Designing a minibinder for cytochrome c oxidase subunit VIb

The target is cytochrome c oxidase subunit VIb from leotiomyceta: MGLFSSSQTQTKPPQPEASKDGGFIAPDRTARAQCWEGRDAFFACLEKNGIIDSVREDKKAREQCAPELAQFEKTCASSWVTYFKKRRVMEYQRDLTIKKLSAQGVQGQP

The starting binder is: NPESPLGRFERIAMELQTEAVTALIKEGDLDDALQVIEEQAENPGLARRLRRIYEAEKERQRRAQ

Backbone model:
Amino acid sequence: MGLFSSSQTQTKPPQPEASKDGGFIAPDRTARAQCWEGRDAFFACLEKNGIIDSVREDKKAREQCAPELAQFEKTCASSWVTYFKKRRVMEYQRDLTIKKLSAQGVQGQP
Amino acid sequence: NPESPLGRFERIAMELQTEAVTALIKEGDLDDALQVIEEQAENPGLARRLRRIYEAEKERQRRAQ
């Protein structure tokens, strides 16, 4: 690819735009920030409610964190919502592994 | 060593992201997929692989016109 399609397919590229308020706002910050803020708010709610795996415990997450989940799903693509949920579980398991190794007295340096 | 107790978590993260971005590409959300590849890839090597998938799908759509 890469022949002439790039010039003919610029229908809605993600490009920075000047702010309508006379300041400058990076467009990636606005869209990405909303998704990230939704993710962080949902995950904070999960932590407060003791939910580790919100994919397996979807019913509990929707019961305890409905507003946060709705915002997360609204601001991020659905496949990305699933990605972040699963990645959180992986990170929890990684952190448990690190804690277990430390508790065994592994004093070695990296 | 990606198969060590800690190293495998990096591999898992890369596999999860590959699945998510590939879904974006197949569903036709190409602008969103490109933005994610450029801004949120787990590492530069994965970003390059995902960009190749993106470009192949974009070319397929162009030829189907």

Every structure here is computed rather than measured, so read each effect on binding as a prediction.

How does binding shift, if at all, with L24D, V36M and E59M together? It is predicted to shift sharply downward. The binder's Leu24, in helix 1, and Val36, in helix 2, both rest on the target's Trp80, while Glu59 in helix 3 has no lasting contact. The new design cannot be placed reliably on the target. A charge beside the tryptophan ring may be unwelcome, but no replacement is tested alone.

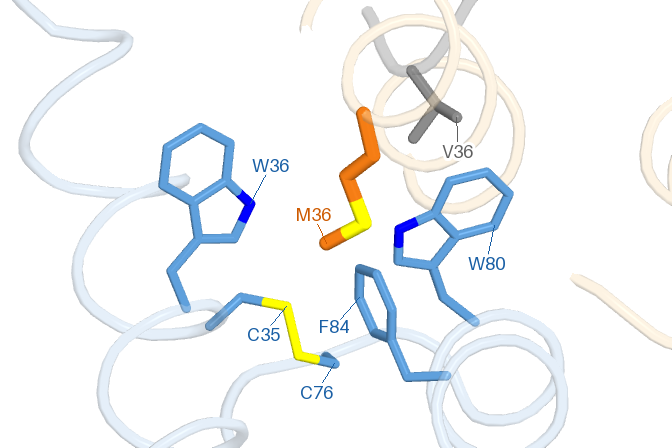
V36M near the target's Trp36 and Trp80, overlaid on the earlier pose, with the old side chain gray, the new one orange and target residues blue. These views use one predicted model apiece and draw its polar contacts as dashes; the discussion ignores those that don't recur across predictions.

Would L16V, A20R and E42Y help or hurt the interaction? Hurt, and badly, the prediction says. In helix 1, Leu16 lies against the target's Tyr83 and Lys86, and Ala20 against Trp80 and Tyr83. The binder's loop residue Glu42 hydrogen-bonds to Tyr83 and pairs with Arg87. No dependable pose emerges afterward, perhaps because so much changes around Tyr83 at once.

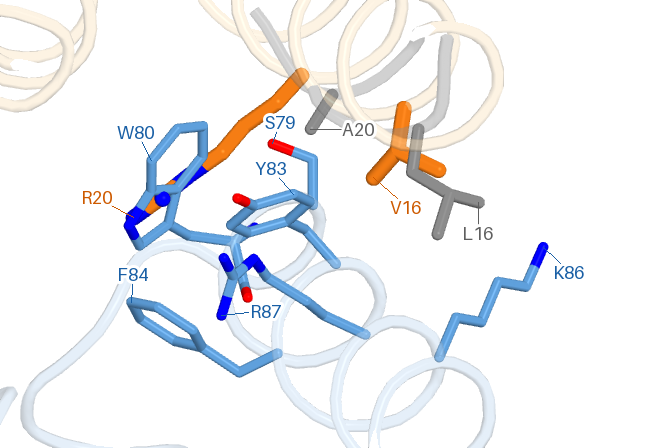
L16V and A20R overlaid on the earlier pose, near the target's Trp80, Tyr83, Lys86 and Arg87.

Relative to the running best, still the starting binder, would L16E be expected to raise or lower binding? Lower it greatly, most likely. Leucine's packing on the target's Tyr83 and Lys86 gives way to an uncertain pose. Despite the positive residues nearby, partly burying a carboxylate may cost too much.

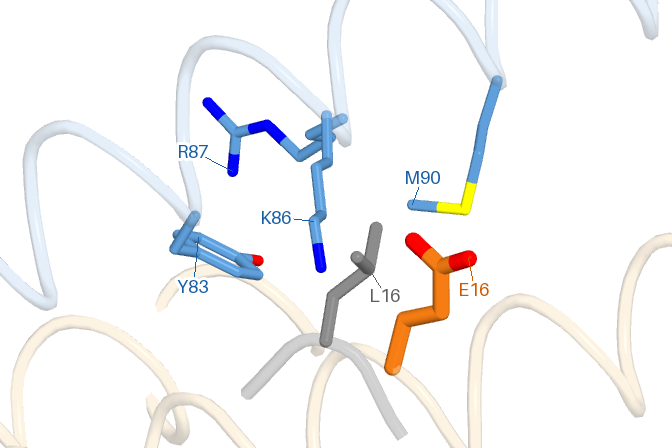
L16E with the target's Tyr83, Lys86, Arg87 and Met90.

How does predicted binding shift with L24F? It shifts upward, and this design becomes the running best. Leucine touches the target's Trp80, while the broader phenylalanine ring covers Ser79 too, which may explain the gain. The binder also resettles: its Glu19 forms a salt bridge with Lys86, and its Asp32 packs against and hydrogen-bonds to Trp80, while its Gln17, Ala20 and Val21 leave that ring.

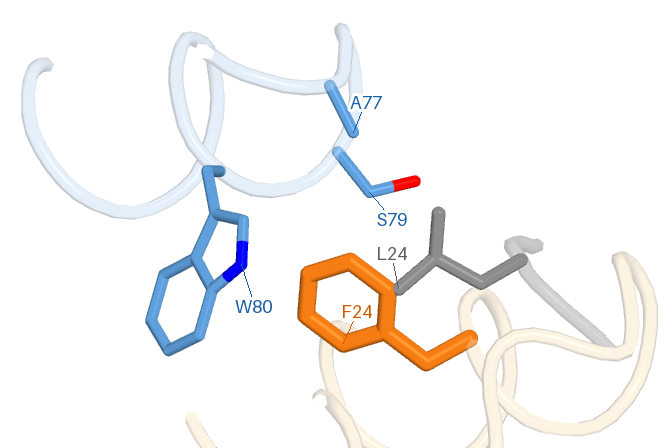
L24F with the target's Ala77, Ser79 and Trp80.

Would A13M help or hurt? Neither, really, as modelled, so it is not kept. This helix 1 alanine only grazes the target's Met90, whereas methionine lies against both Met90 and Arg87. Added contact need not make a better design.

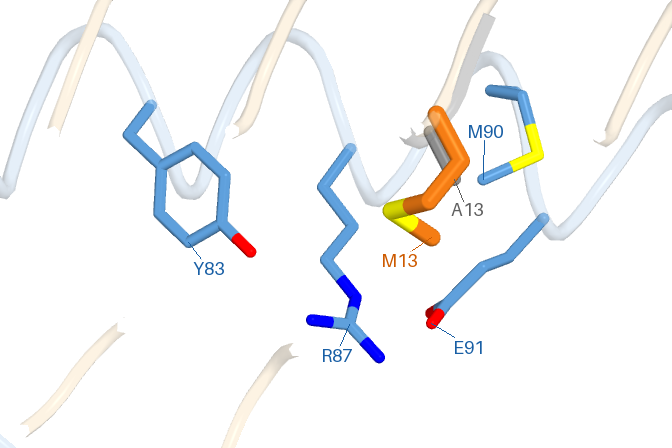
A13M with the target's Tyr83, Arg87 and Met90.

Would Q17A be expected to raise or lower binding? Raise it, most likely, and it joins the running best. Glutamine in helix 1 leans on the target's Tyr83, which alanine hardly reaches. The contacts do not explain the gain, though alanine favors helices and avoids confining a flexible polar side chain.

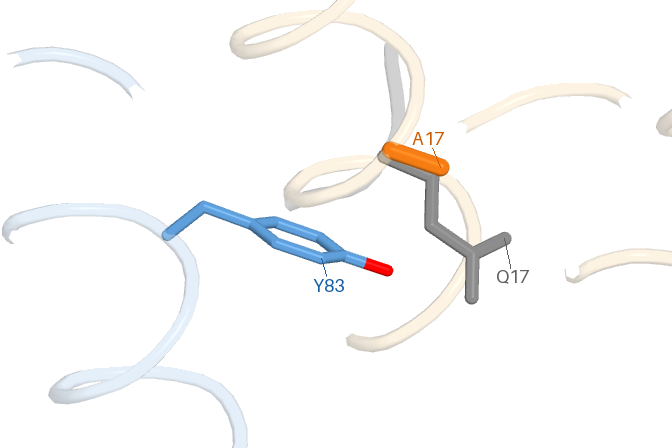
Q17A beside the target's Tyr83.

Does binding shift with D32S? It is not predicted to, and the running best stands. In helix 2, serine keeps aspartate's hydrogen bond and packing with the target's Trp80 but gives up a salt bridge to the target's Arg32. That charge pair appears dispensable.

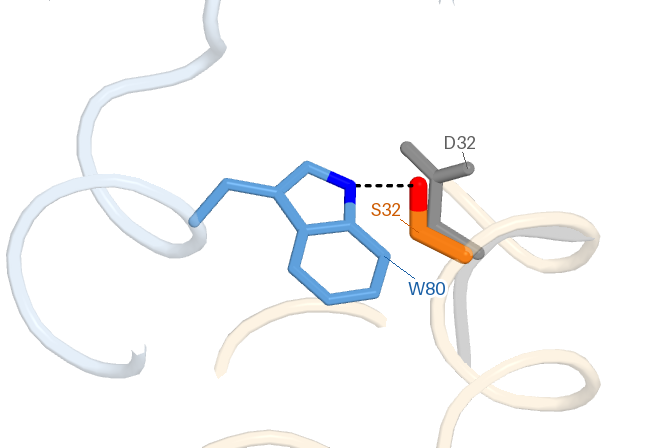
D32S beside the target's Trp80.

Would F9Q, I12A, E19R and F24M, all in helix 1, help or hurt? Hurt, by a wide predicted margin. Phe9 spreads across the target's Met90, Gln93, Arg94 and Thr97, but glutamine only hydrogen-bonds to Thr97. Arg19 puts a positive charge beside the target's Lys86, where glutamate made a salt bridge. Ala12 still touches Met90, and Met24 still touches Ser79 and Trp80. Lost packing and repulsion are both plausible causes.

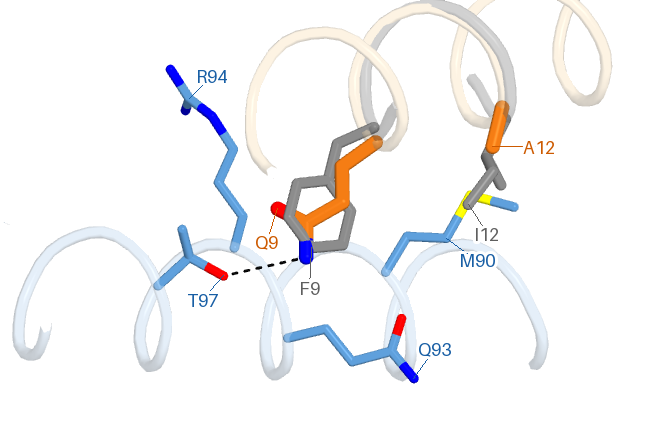
F9Q and I12A with the target's Met90, Gln93, Arg94 and Thr97.

Would L6G be expected to raise or lower binding? Neither, most likely, and it is set aside. Leu6, early in helix 1, meets the target's Thr97 and Ile98. Glycine loses both, while the binder's Pro5 comes to rest on Thr97, possibly compensating.

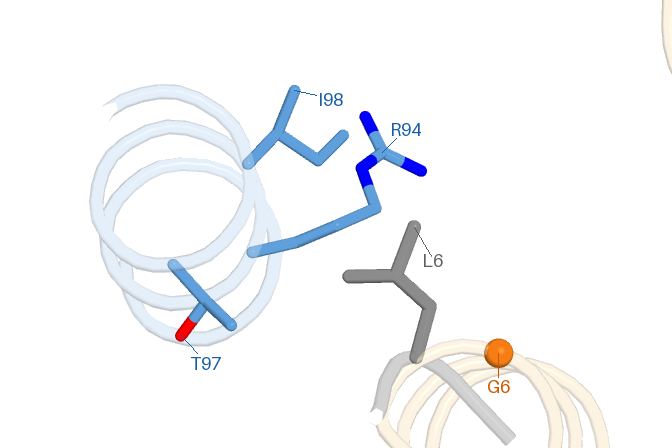
L6G with the target's Arg94, Thr97 and Ile98.

How does binding shift with F9Y? It holds level in the prediction, so Phe9 stays. Tyrosine covers the same target patch and adds a hydrogen bond to Thr97. That bond may merely replace one to water.

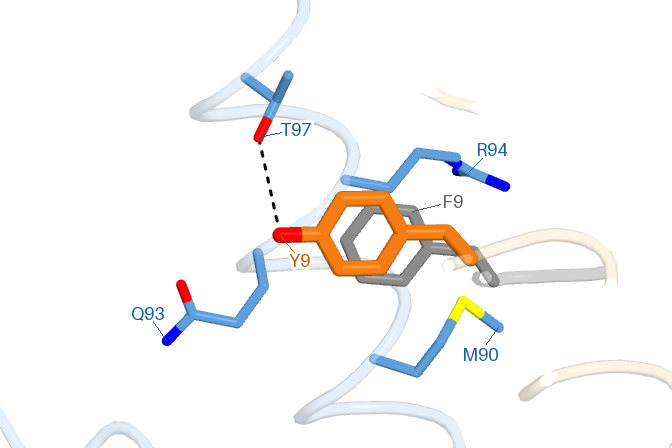
F9Y with the target's Met90, Gln93, Arg94 and Thr97.

Would L6I help or hurt? Neither, by the prediction, and leucine remains. Isoleucine keeps the target's Thr97 and trades Ile98 for Leu101. As with glycine, this end of the interface seems forgiving.

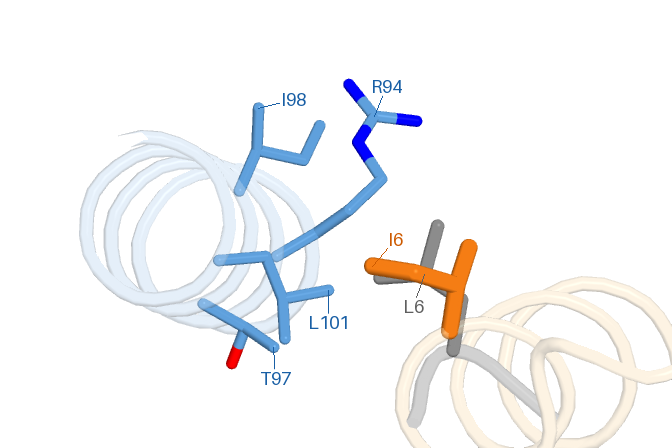
L6I with the target's Thr97, Ile98 and Leu101.

Relative to the running best, would D32G be expected to raise or lower binding? Lower it, and steeply. Glycine scarcely touches the target's Trp80 and loses both the hydrogen bond to it and the salt bridge to the target's Arg32. A new bond from the binder's Asp29 to Trp80 does not rescue the design. Since serine is tolerated without the salt bridge, the likelier causes are the lost hold on Trp80 and glycine's tendency to loosen a helix.

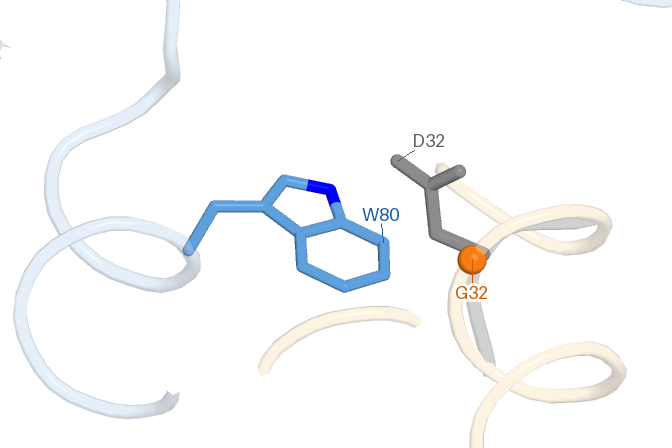
D32G beside the target's Trp80.

How does binding shift with E19Q, F24L and D31N? It shifts far downward in the prediction. Gln19 forfeits the salt bridge to the target's Lys86, and Leu24 keeps Ser79 but loses Trp80, whose hydrogen bond to the binder's Asp32 also disappears. In helix 2, Asn31 removes a negative charge near the target's Asp28, but any relief seems outweighed. The loss fits the earlier benefit of Phe24, though no single cause is isolated.

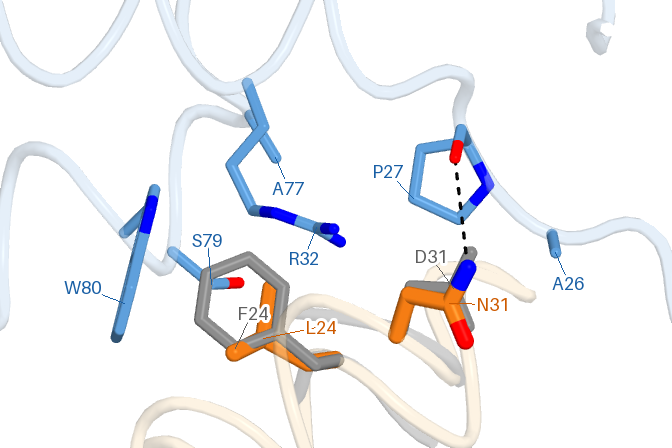
F24L and D31N with the target's Arg32, Ser79 and Trp80.

Would F9L help or hurt? Neither, really, in the modelled complex, and it is not adopted. Leucine holds the target's Gln93, Arg94 and Thr97 but releases Met90, which the binder's Ala13 now contacts. A sizable nonpolar side chain seems sufficient here, even without a ring.

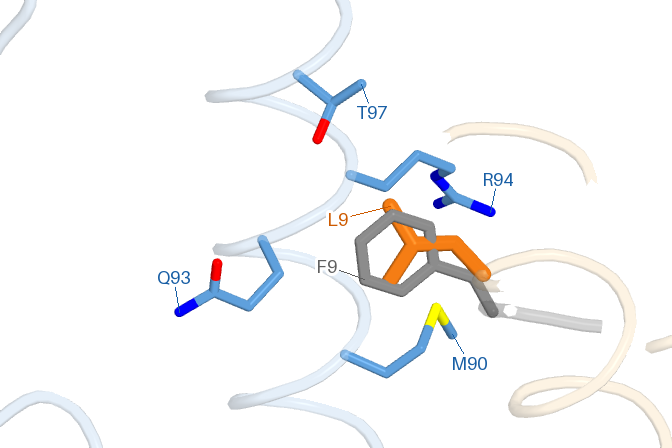
F9L with the target's Met90, Gln93, Arg94 and Thr97.

Would L6H, E19M and V36T be expected to raise or lower binding? Lower it considerably, with no trustworthy pose to inspect. The original residues contact the target's Thr97 and Ile98, Lys86, and Trp80, respectively. Position 6 has tolerated other replacements, so suspicion leans toward removing the charge at 19 or putting a hydroxyl against Trp80.

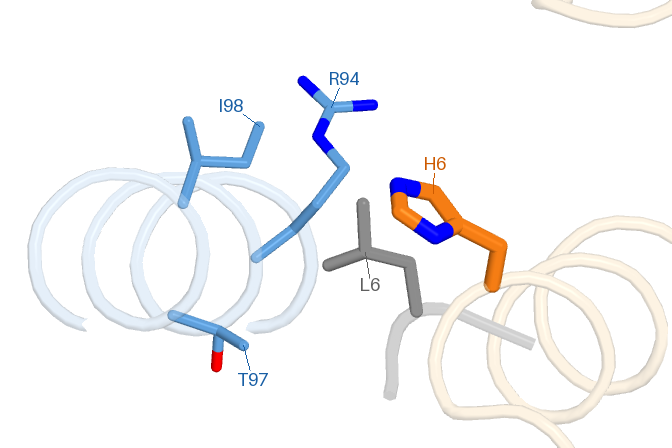
L6H overlaid on the earlier pose, near the target's Arg94, Thr97 and Ile98.

How does predicted binding shift with E27Q, D32S, E39D and Q40N? It shifts upward, and all four enter the running best. Gln27 in helix 1 preserves a hydrogen bond to the target's Ser79, while in helix 2 Ser32 preserves one to Trp80 and Asn40 one to Tyr83. Glu39 only brushed the target's Trp36, Trp80 and Tyr83, but the shorter Asp39 forms a salt bridge with Arg87. The binder's Val36 also gains Tyr83. D32S alone was neutral, and the new bridge is a plausible contributor, but the credit belongs to the group.

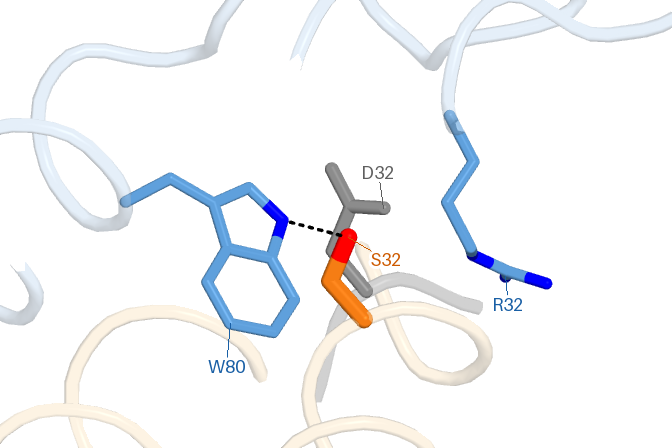
D32S with the target's Arg32 and Trp80.

Would L16Q help or hurt? Neither, as predicted, so Leu16 stays. Glutamine drops the target's Tyr83 but still packs on Lys86 and hydrogen-bonds to its backbone. This suggests that glutamate's trouble was its charge rather than polarity, although that test used an earlier binder.

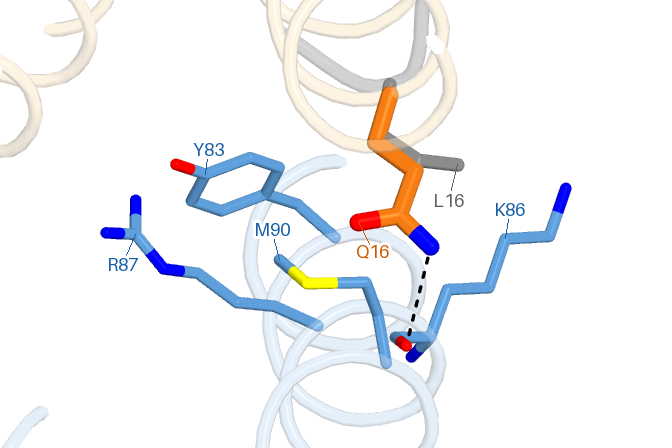
L16Q with the target's Tyr83, Lys86, Arg87 and Met90.

Would D31Q be expected to raise or lower binding? Neither, and the running best is unchanged. Both side chains just skim the target's Arg32, so there is probably little to gain or lose.

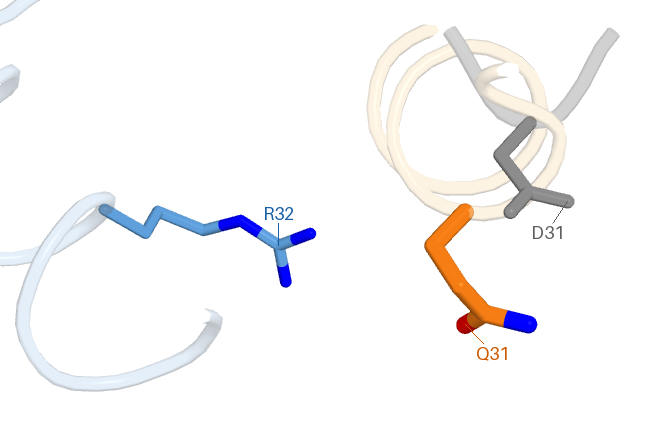
D31Q beside the target's Arg32.

How does binding shift with V21I, I53V and A56V? It is predicted to shift upward, and all three are kept. Neither position 21 in helix 1 nor positions 53 and 56 in helix 3 steadily contact the target, before or after. The binder's Asp39 newly packs on the target's Tyr83, so an indirect adjustment of the helices is possible, but the contacts leave the cause open.

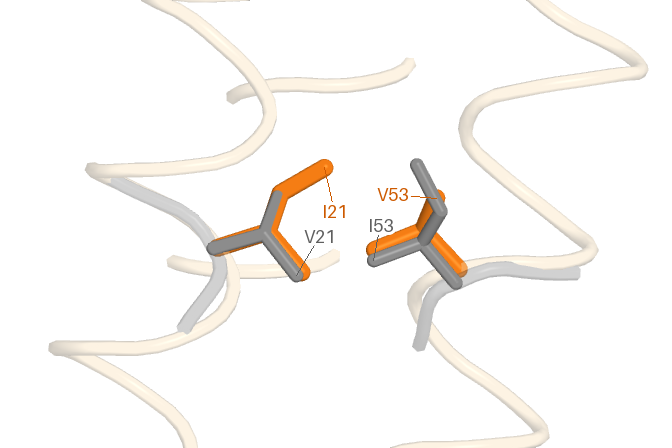
V21I and I53V, with no target residue close enough to be drawn.

That design is the best overall, with a confidently modelled interface and predicted binding far better than at the start. It carries Q17A, V21I, L24F, E27Q, D32S, E39D, Q40N, I53V and A56V: NPESPLGRFERIAMELATEAITAFIKQGDLDSALQVIEDNAENPGLARRLRRVYEVEKERQRRAQ

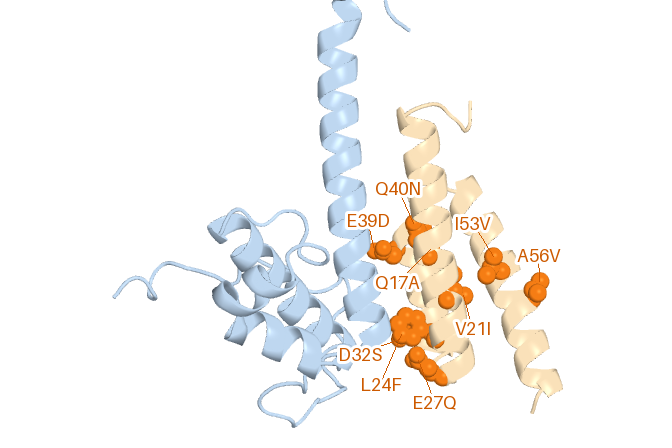
The final complex, with the target pale blue, the binder pale orange and side chains that differ from the start as orange spheres.

The predictions favor a binder that surrounds the target's Trp80 and Tyr83. Around Trp80, they favor phenylalanine at binder position 24, valine at 36 and a small hydrogen-bonding side chain at 32, with Gln27 bonding to the neighboring Ser79. Around Tyr83, they favor alanine at 17 and an uncharged leucine or glutamine at 16. The best design also sets Asp39 and Asn40 against the target's Tyr83 and Arg87, and keeps Glu19, which was only ever replaced alongside other residues, each time with a large predicted loss. Along the target's Met90 to Thr97, binder position 9 accepts phenylalanine, tyrosine or leucine, while position 6 asks little. The predictions argue most directly against glutamate at 16 and glycine at 32, and more tentatively against aspartate at 24 or a positive charge facing the target's Lys86.